The target, a PepSY domain-containing protein from Plesiomonas: MASQTGADPLPELELDDDVQDTALAATQAGLIQPYSLLLQQVERDLNGRIIEVELDEDDGVWEYELKLLGAANNVIKVKYNATTLKILKIKGHDLDSVLRHGVDLSQLDD

The starting design, a 71-residue minibinder: PPRRKLRNIKAMPKRMRRILAAGYVAVQDVLRQKKSARIRMMAVDALFDLGSERITFEEFIRRIEALYAAQ

Here is the predicted structure of the unmutated complex.
């Protein structure tokens, strides 16, 4: 059998961390939406450049936590539910310049 | 046996481990999108570079987002 597994298979990658293994299982179960879908949702919700992304689980809820840089170089911290891609929390200076028109934050407090 | 391994992840600060978890998911997303073998390799290389502290997190993000845009 002359299968060329080296042409297409994943590079050998080993992450020796329980959080990363749990994140893989959660992604496969649909609890963590793909990063590319997060990017699309952020583009719909916010004006800014992503400079950092963290992924963590808190009491059964997976969250993407982002730092964005707004047009005035203001840093905005945003927390997304990783399953629903809804904003859970947003903080920073000059939020009006970062929030796109039509984003409803009436259930979120500053 | 694995050829490439990120060392001492459990000893890293909690923030760094959360960043690597996000990076891992981002790379897996590139791998699932059926990009060329070259693009997939570049994504995995970027994750290893981030975990080995050869690049900053901002550089990692720029590389991954460029790989999404390449298709």
């Amino acid at each position: 059998m002359a299968s060329q597994t080296g042409a297409d298979p994943l590079p050998e990658l080993e992450l020796d961390d329980d959080v990363q293994d749990t994140a893989l299982a959660a992604t496969q179960a649909g609890l963590i939406q793909p990063y590319s879908l997060l990017l699309q949702q952020v583009e719909r919700d916010l004006n800014g450049r992503i400079i950092e992304v963290e992924l963590d689980e808190d009491d059964g809820v997976w969250e993407y936590e982002l730092k964005l840089l707004g047009a005035a170089n203001n840093v905005i911290k945003v927390k997304y539910n990783a399953t629903t891609l809804k904003i859970l929390k947003i903080k920073g200076h000059d939020l009006d310049s970062v929030l796109r028109h039509g984003v409803d934050l009436s259930q979120l407090d500053d | 046996p694995p050829r490439r391994k990120l060392r001492n992840i459990k000893a890293m600060p909690k923030r760094m481990r959360r960043i690597l978890a996000a990076g891992y998911v981002a790379v897996q997303d590139v791998l699932r999108q059926k990009k060329s073998a070259r693009i997939r390799m570049m994504a995995v290389d970027a994750l290893f570079d981030l975990g080995s502290e050869r690049i900053t997190f901002e550089e990692f993000i720029r590389r991954i987002e460029a790989l999404y845009a390449a298709q």

The site spans the target's acidic N-terminal loop, a strand running through I50 to D56, and a helix bearing Y35, S36 and L39. The binder's opening loop lies against the target's loop, its first helix reaches across all three regions, and its third meets the strand and helix. All structures here are modelled, so every effect on binding is a prediction rather than a measurement.

## Step 1: A21L

The A21L variant is predicted to bind the target better. Alanine, in the binder's first helix, touches only target L55, whereas leucine also reaches L15, V19 and A23. The larger side chain probably fills a hydrophobic space that a methyl group leaves open. This variant becomes the incumbent, the design on which the next replacement is made.

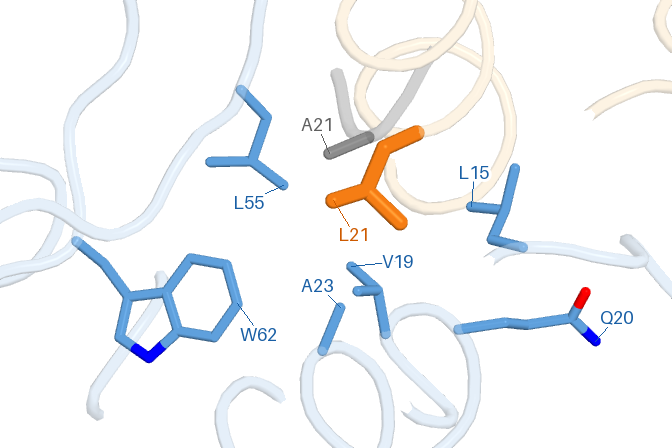
A21L, with the old side chain gray, the new one orange, and target residues, including L15, V19, A23 and L55, blue. Throughout, dashed lines are the polar contacts of just the one model drawn; only those that persist from model to model count as bonds in the text.

## Step 2: L21Y

In this binder, L21Y reduces predicted binding. Tyrosine keeps target V19 and L55 and hydrogen bonds to D17, but gives up L15 and A23. A rigid ring with a polar tip seems to fit this nonpolar cluster less well, and leucine stays.

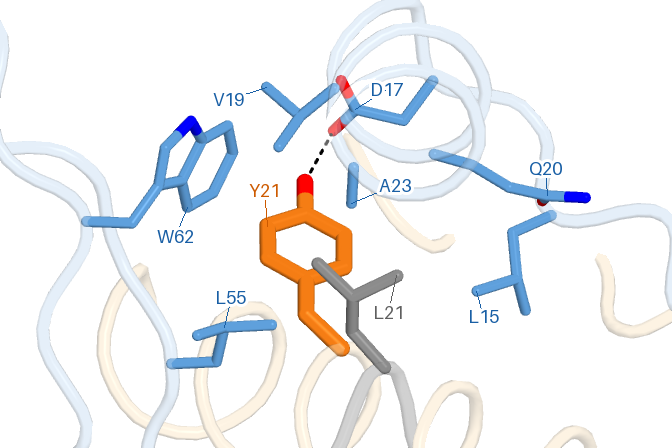
L21Y among target L15, D17, V19, A23 and L55.

## Step 3: L6R

L6R is expected to leave the binder less able to bind. In the binder's opening loop, leucine rests against target L13 while its backbone hydrogen bonds to that of E12. Arginine makes no lasting contact, and binder K5 and I9 lose target E12 and L13, respectively. Leucine may help hold the two loops together, and it is retained.

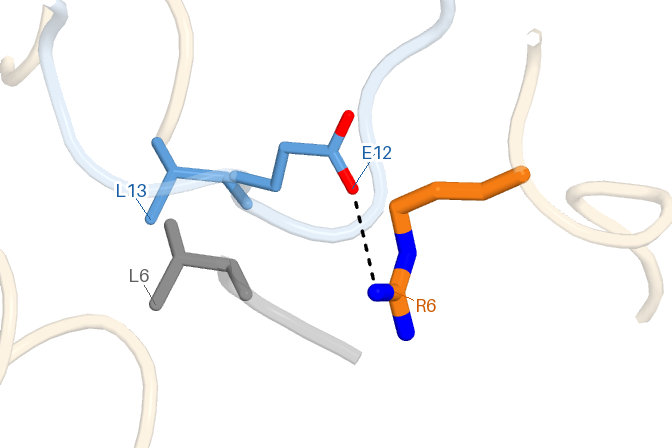
L6R near target E12 and L13, with the old binder laid onto the new pose.

## Step 4: R18W

With R18W in place, predicted binding falls sharply. This first-helix arginine forms salt bridges with target E54 and D56. Tryptophan keeps the backbone hydrogen bond to target L55 but loses both bridges, and it touches target V19 while binder L21 loses that contact. A bulky aromatic group probably suits this acidic strand poorly and may disturb nearby packing. The incumbent stands.

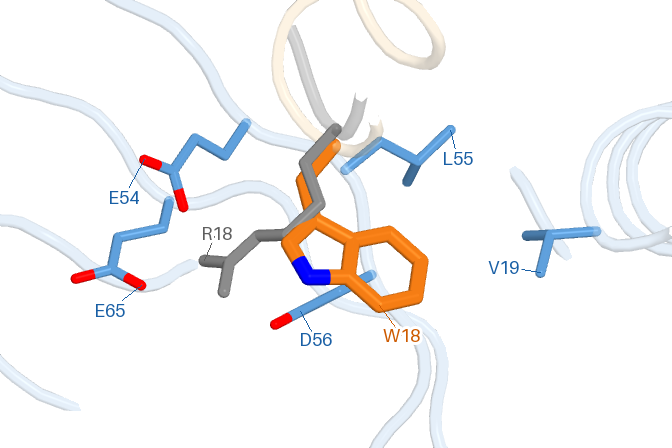
R18W beside target V19, E54, L55 and D56.

## Step 5: F57M

The F57M variant is predicted to bind about equally well. From the binder's third helix, both side chains lie against target E52 and V53. Flexible, nonpolar methionine apparently covers this patch as well as a ring does. The incumbent keeps F57.

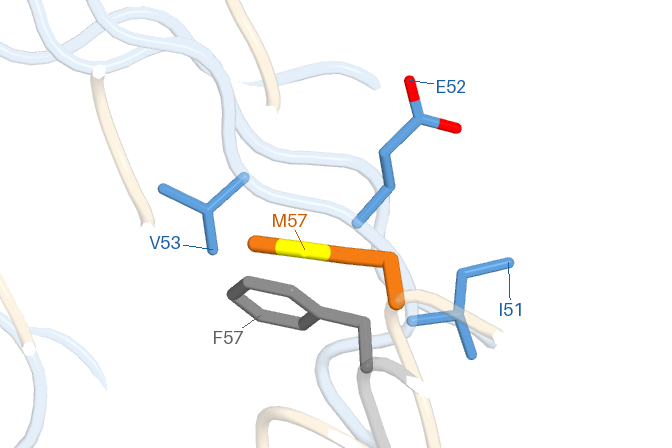
F57M against target I51, E52 and V53.

## Step 6: Q28L

In this binder, Q28L does little to predicted binding. The first-helix glutamine touches target L10 and L24, while leucine keeps only L24. The binder's loop also gains contacts with target E14 and loses some with E12 and L13, so the changes may offset one another. Binder Q28 stays.

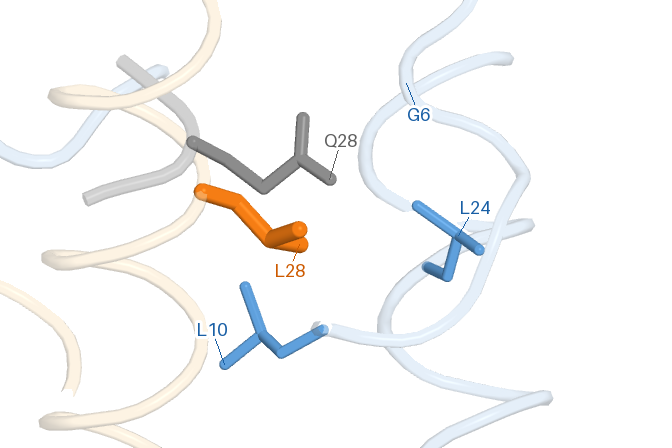
Q28L near target G6, L10 and L24.

## Step 7: D29I

D29I is expected to weaken the binder's hold on the target. Aspartate, in the first helix, hydrogen bonds to both the backbone and side chain of target S36. Isoleucine still touches target P34, but makes neither bond, and the pose shifts. A carboxylate is well suited to accepting hydrogen bonds near the start of a helix, which may help position the binder. D29 is kept.

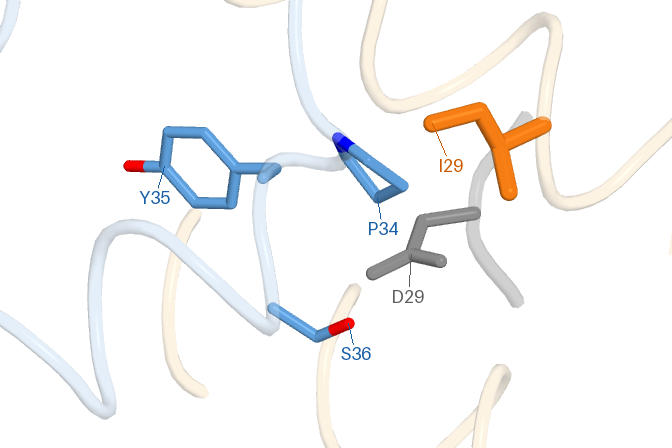
D29I beside target P34, Y35 and S36.

## Step 8: R18F

With R18F in place, computed binding falls. Phenylalanine preserves the packing against target E54 and D56 and the backbone bond to L55, but loses the salt bridges. As with tryptophan, the likely cost is covering acidic groups without giving them a good polar partner. R18 remains.

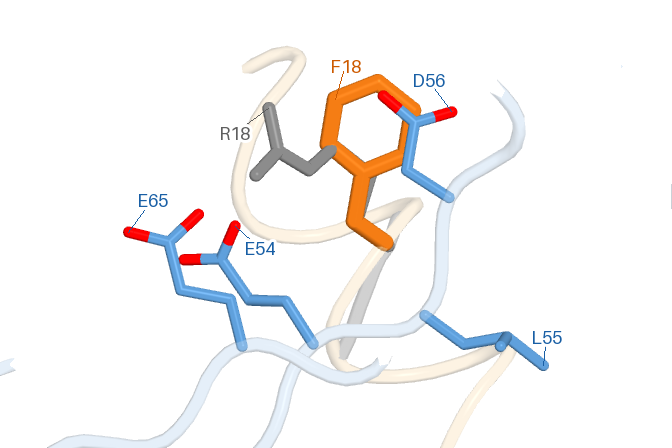
R18F alongside target E54, L55 and D56.

## Step 9: R18K

The R18K variant is predicted to bind about as well as the incumbent. Lysine retains the salt bridge to target D56 and the backbone bond to L55, and it touches E54 without bridging to it. The E54 bridge therefore looks dispensable when the side chain stays flexible and polar. The replacement is not carried forward.

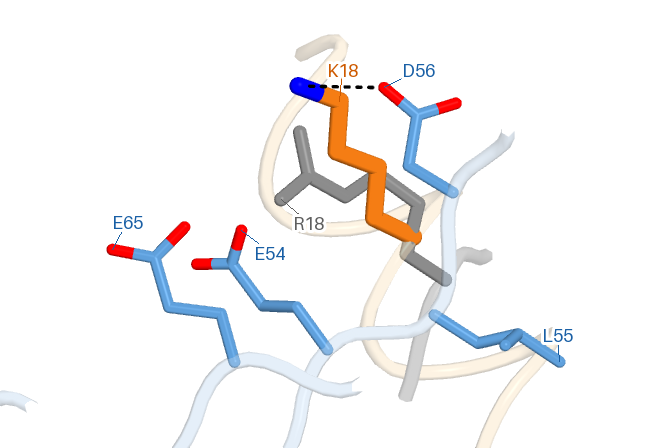
R18K alongside target E54, L55 and D56.

## Step 10: E65R

In this binder, E65R boosts predicted binding. The third-helix glutamate rests on target L39, whereas arginine only grazes L39 and I50, so direct packing does not explain the gain. Target E43 lies one helical turn from L39, and reversing the binder's charge may suit that neighborhood. Binder A22 and F57 also gain contacts with target L55 and I51, respectively. The incumbent is now A21L+E65R.

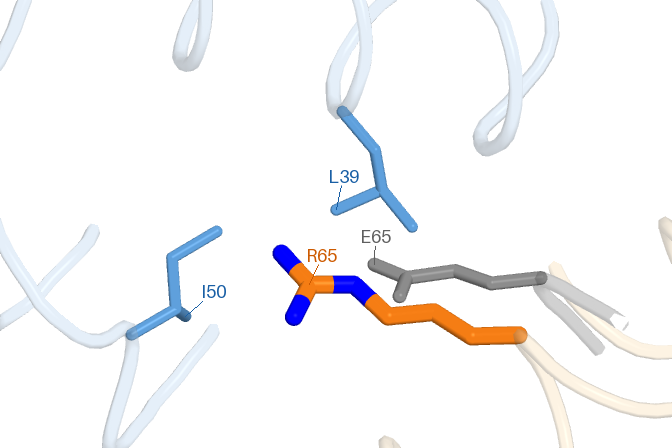
E65R near target L39 and I50.

## Step 11: D29L

D29L is expected to leave the binder far less able to bind. The variant cannot be placed reliably on the target, so its contacts are unknown. Like isoleucine, leucine has no side-chain atoms that could replace aspartate's hydrogen bonds to target S36, which plausibly contributes to the loss. The incumbent keeps D29.

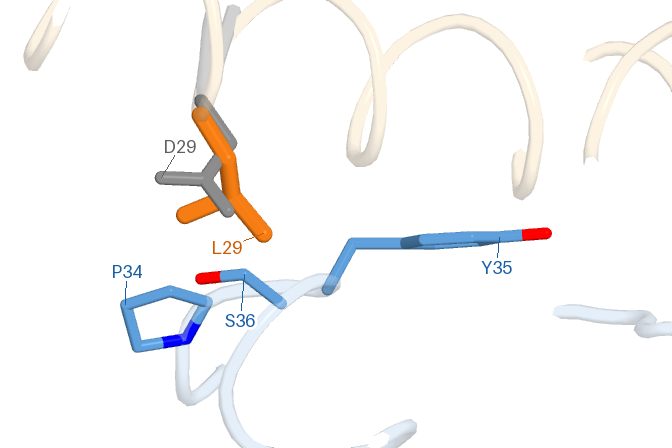
D29L laid onto the earlier design's pose, near target P34, Y35 and S36.

## Step 12: Y68F

With Y68F in place, predicted binding stays level. Both rings, near the end of the binder's third helix, contact target Y35, S36 and L39. Phenylalanine lacks only the hydroxyl, suggesting that this group adds little here. Y68 stays.

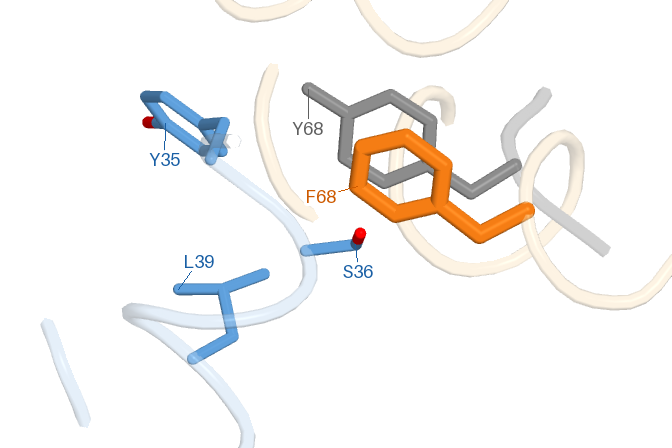
Y68F against target Y35, S36 and L39.

## Step 13: A26L

The A26L variant is predicted to bind far worse. Either residue at this first-helix position touches target Y35, but with leucine, binder D29 loses both hydrogen bonds to target S36. The extra bulk probably props the surfaces apart and disrupts the bonding one helical turn away. Alanine is retained.

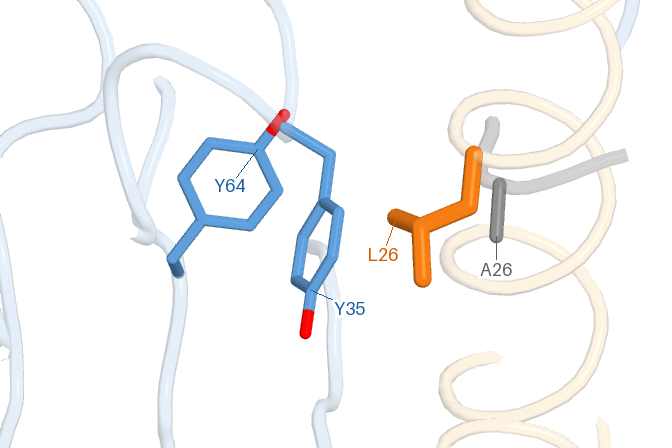
A26L beside target Y35 and Y64.

## Step 14: R32Q

In this binder, R32Q does not appreciably alter computed binding. Arginine, late in the first helix, touches target T27, while glutamine finds no consistent partner. That contact appears to contribute little, and the incumbent is unchanged.

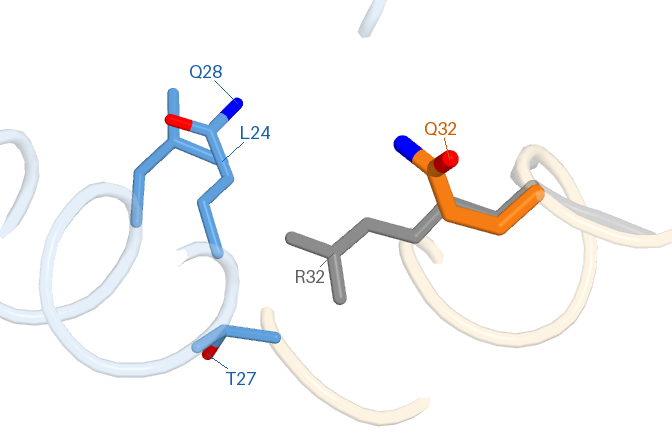
R32Q near target L24, T27 and Q28.

## Step 15: L31Y

L31Y is expected to leave the binder better able to bind. In the incumbent, this first-helix leucine has no persistent contact with the target. Tyrosine reaches target D8, P9 and L10 and hydrogen bonds to the backbone of P9, while binder V27 gains target P11. A broad ring with a hydroxyl probably suits a loop that offers both nonpolar surface and exposed backbone. The incumbent becomes A21L+L31Y+E65R.

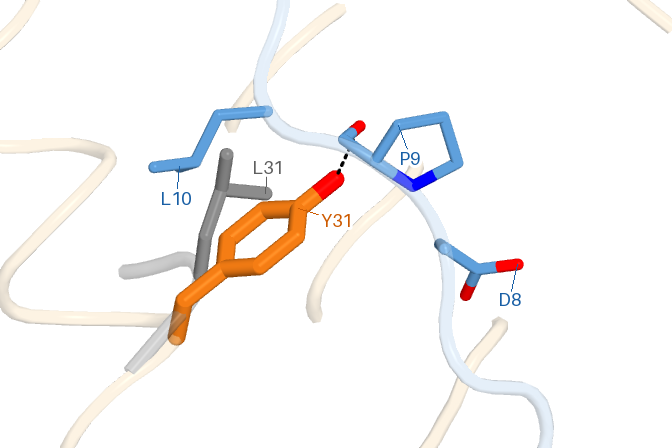
L31Y against target D8, P9 and L10.

## Step 16: I19T

With I19T in place, modelled binding holds steady. Isoleucine, in the binder's first helix, lies against target E52 and E54, and threonine exchanges that packing for a hydrogen bond to E52. The trade seems roughly even on this polar surface. I19 stays.

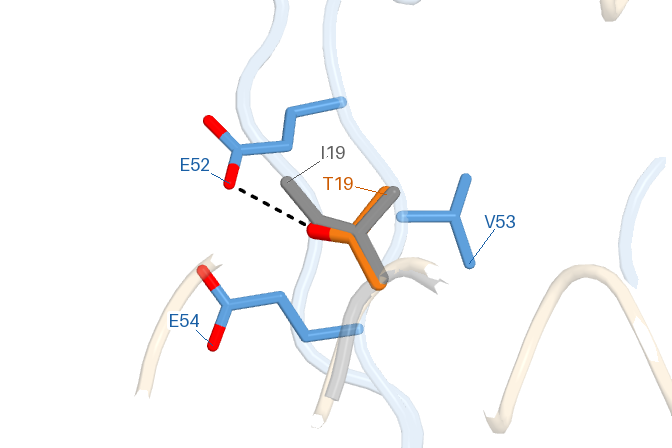
I19T beside target E52, V53 and E54.

## Step 17: R18Q

The R18Q variant is predicted to bind about equally well. Glutamine replaces the salt bridge to target D56 with a hydrogen bond, preserving the packing on E54 and D56 and the backbone bond to L55. This suggests that a flexible polar partner is enough, even without a positive charge. The incumbent keeps arginine.

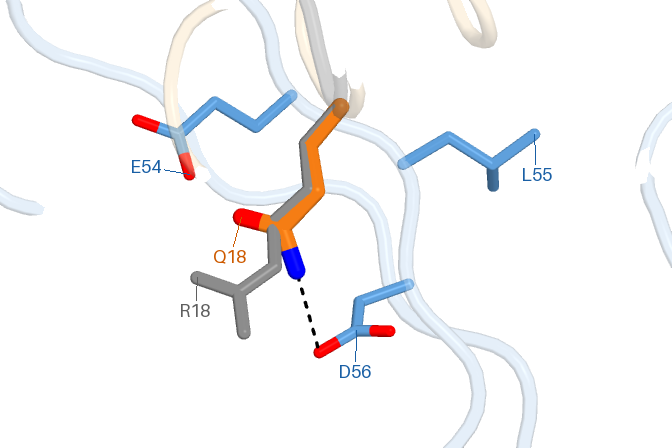
R18Q alongside target E54, L55 and D56.

## Step 18: A37V

In this binder, A37V leaves predicted binding much the same. Alanine, in the second helix, only brushes target D8, and valine makes fuller contact. Extra nonpolar surface against a charged loop residue probably offers little, and the replacement is not kept.

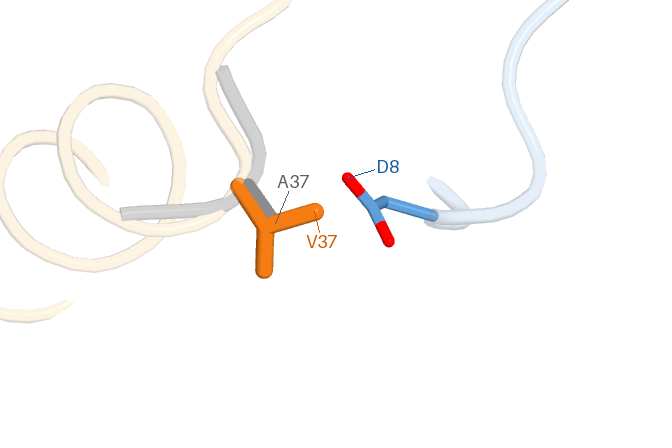
A37V next to target D8.

## Step 19: I61L

I61L is expected to leave the binder just as able to bind. Both isomers reach from the third helix to target L39 and I50, so this hydrophobic patch seems to accept either branching pattern. I61 remains.

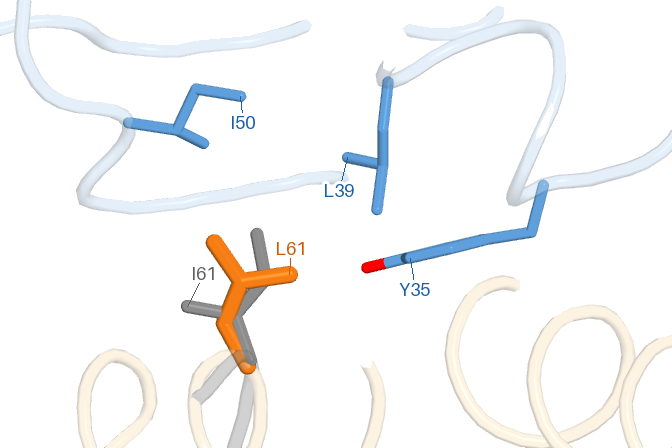
I61L among target Y35, L39 and I50.

## What the target wants

The best design in the series is A21L+L31Y+E65R, which is predicted to bind far better than the start.

Its sequence: PPRRKLRNIKAMPKRMRRILLAGYVAVQDVYRQKKSARIRMMAVDALFDLGSERITFEEFIRRIRALYAAQ

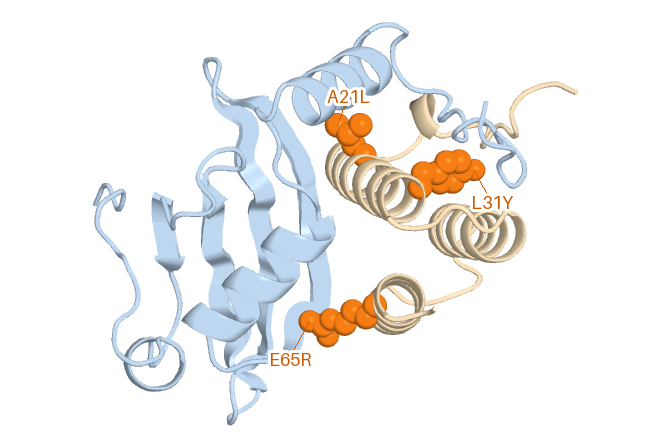
The final complex, with the target pale blue, the binder pale orange, and the side chains of A21L, L31Y and E65R as orange spheres.

The predictions favor a first helix whose side chains match the space and polarity opposite them. Leucine suits binder position 21, against target V19, A23 and L55, and tyrosine suits position 31, against the target's D8 to L10 loop. Position 26 does better with a small alanine facing target Y35, apparently letting aspartate at 29 keep its hydrogen bonds to target S36. At position 18, arginine, lysine and glutamine all serve as flexible polar partners for target D56.

Elsewhere on the binder, the predictions favor leucine at 6, against target L13, and arginine over glutamate at 65, which forms a salt bridge with target E43 in the final model. Binder positions 57, 61 and 68 supply packing and tolerate the conservative nonpolar replacements tried.

The changes predicted to cost binding are aromatic rings at binder position 18, tyrosine in place of leucine at 21, arginine at 6, leucine's bulk at 26, and nonpolar side chains at 29.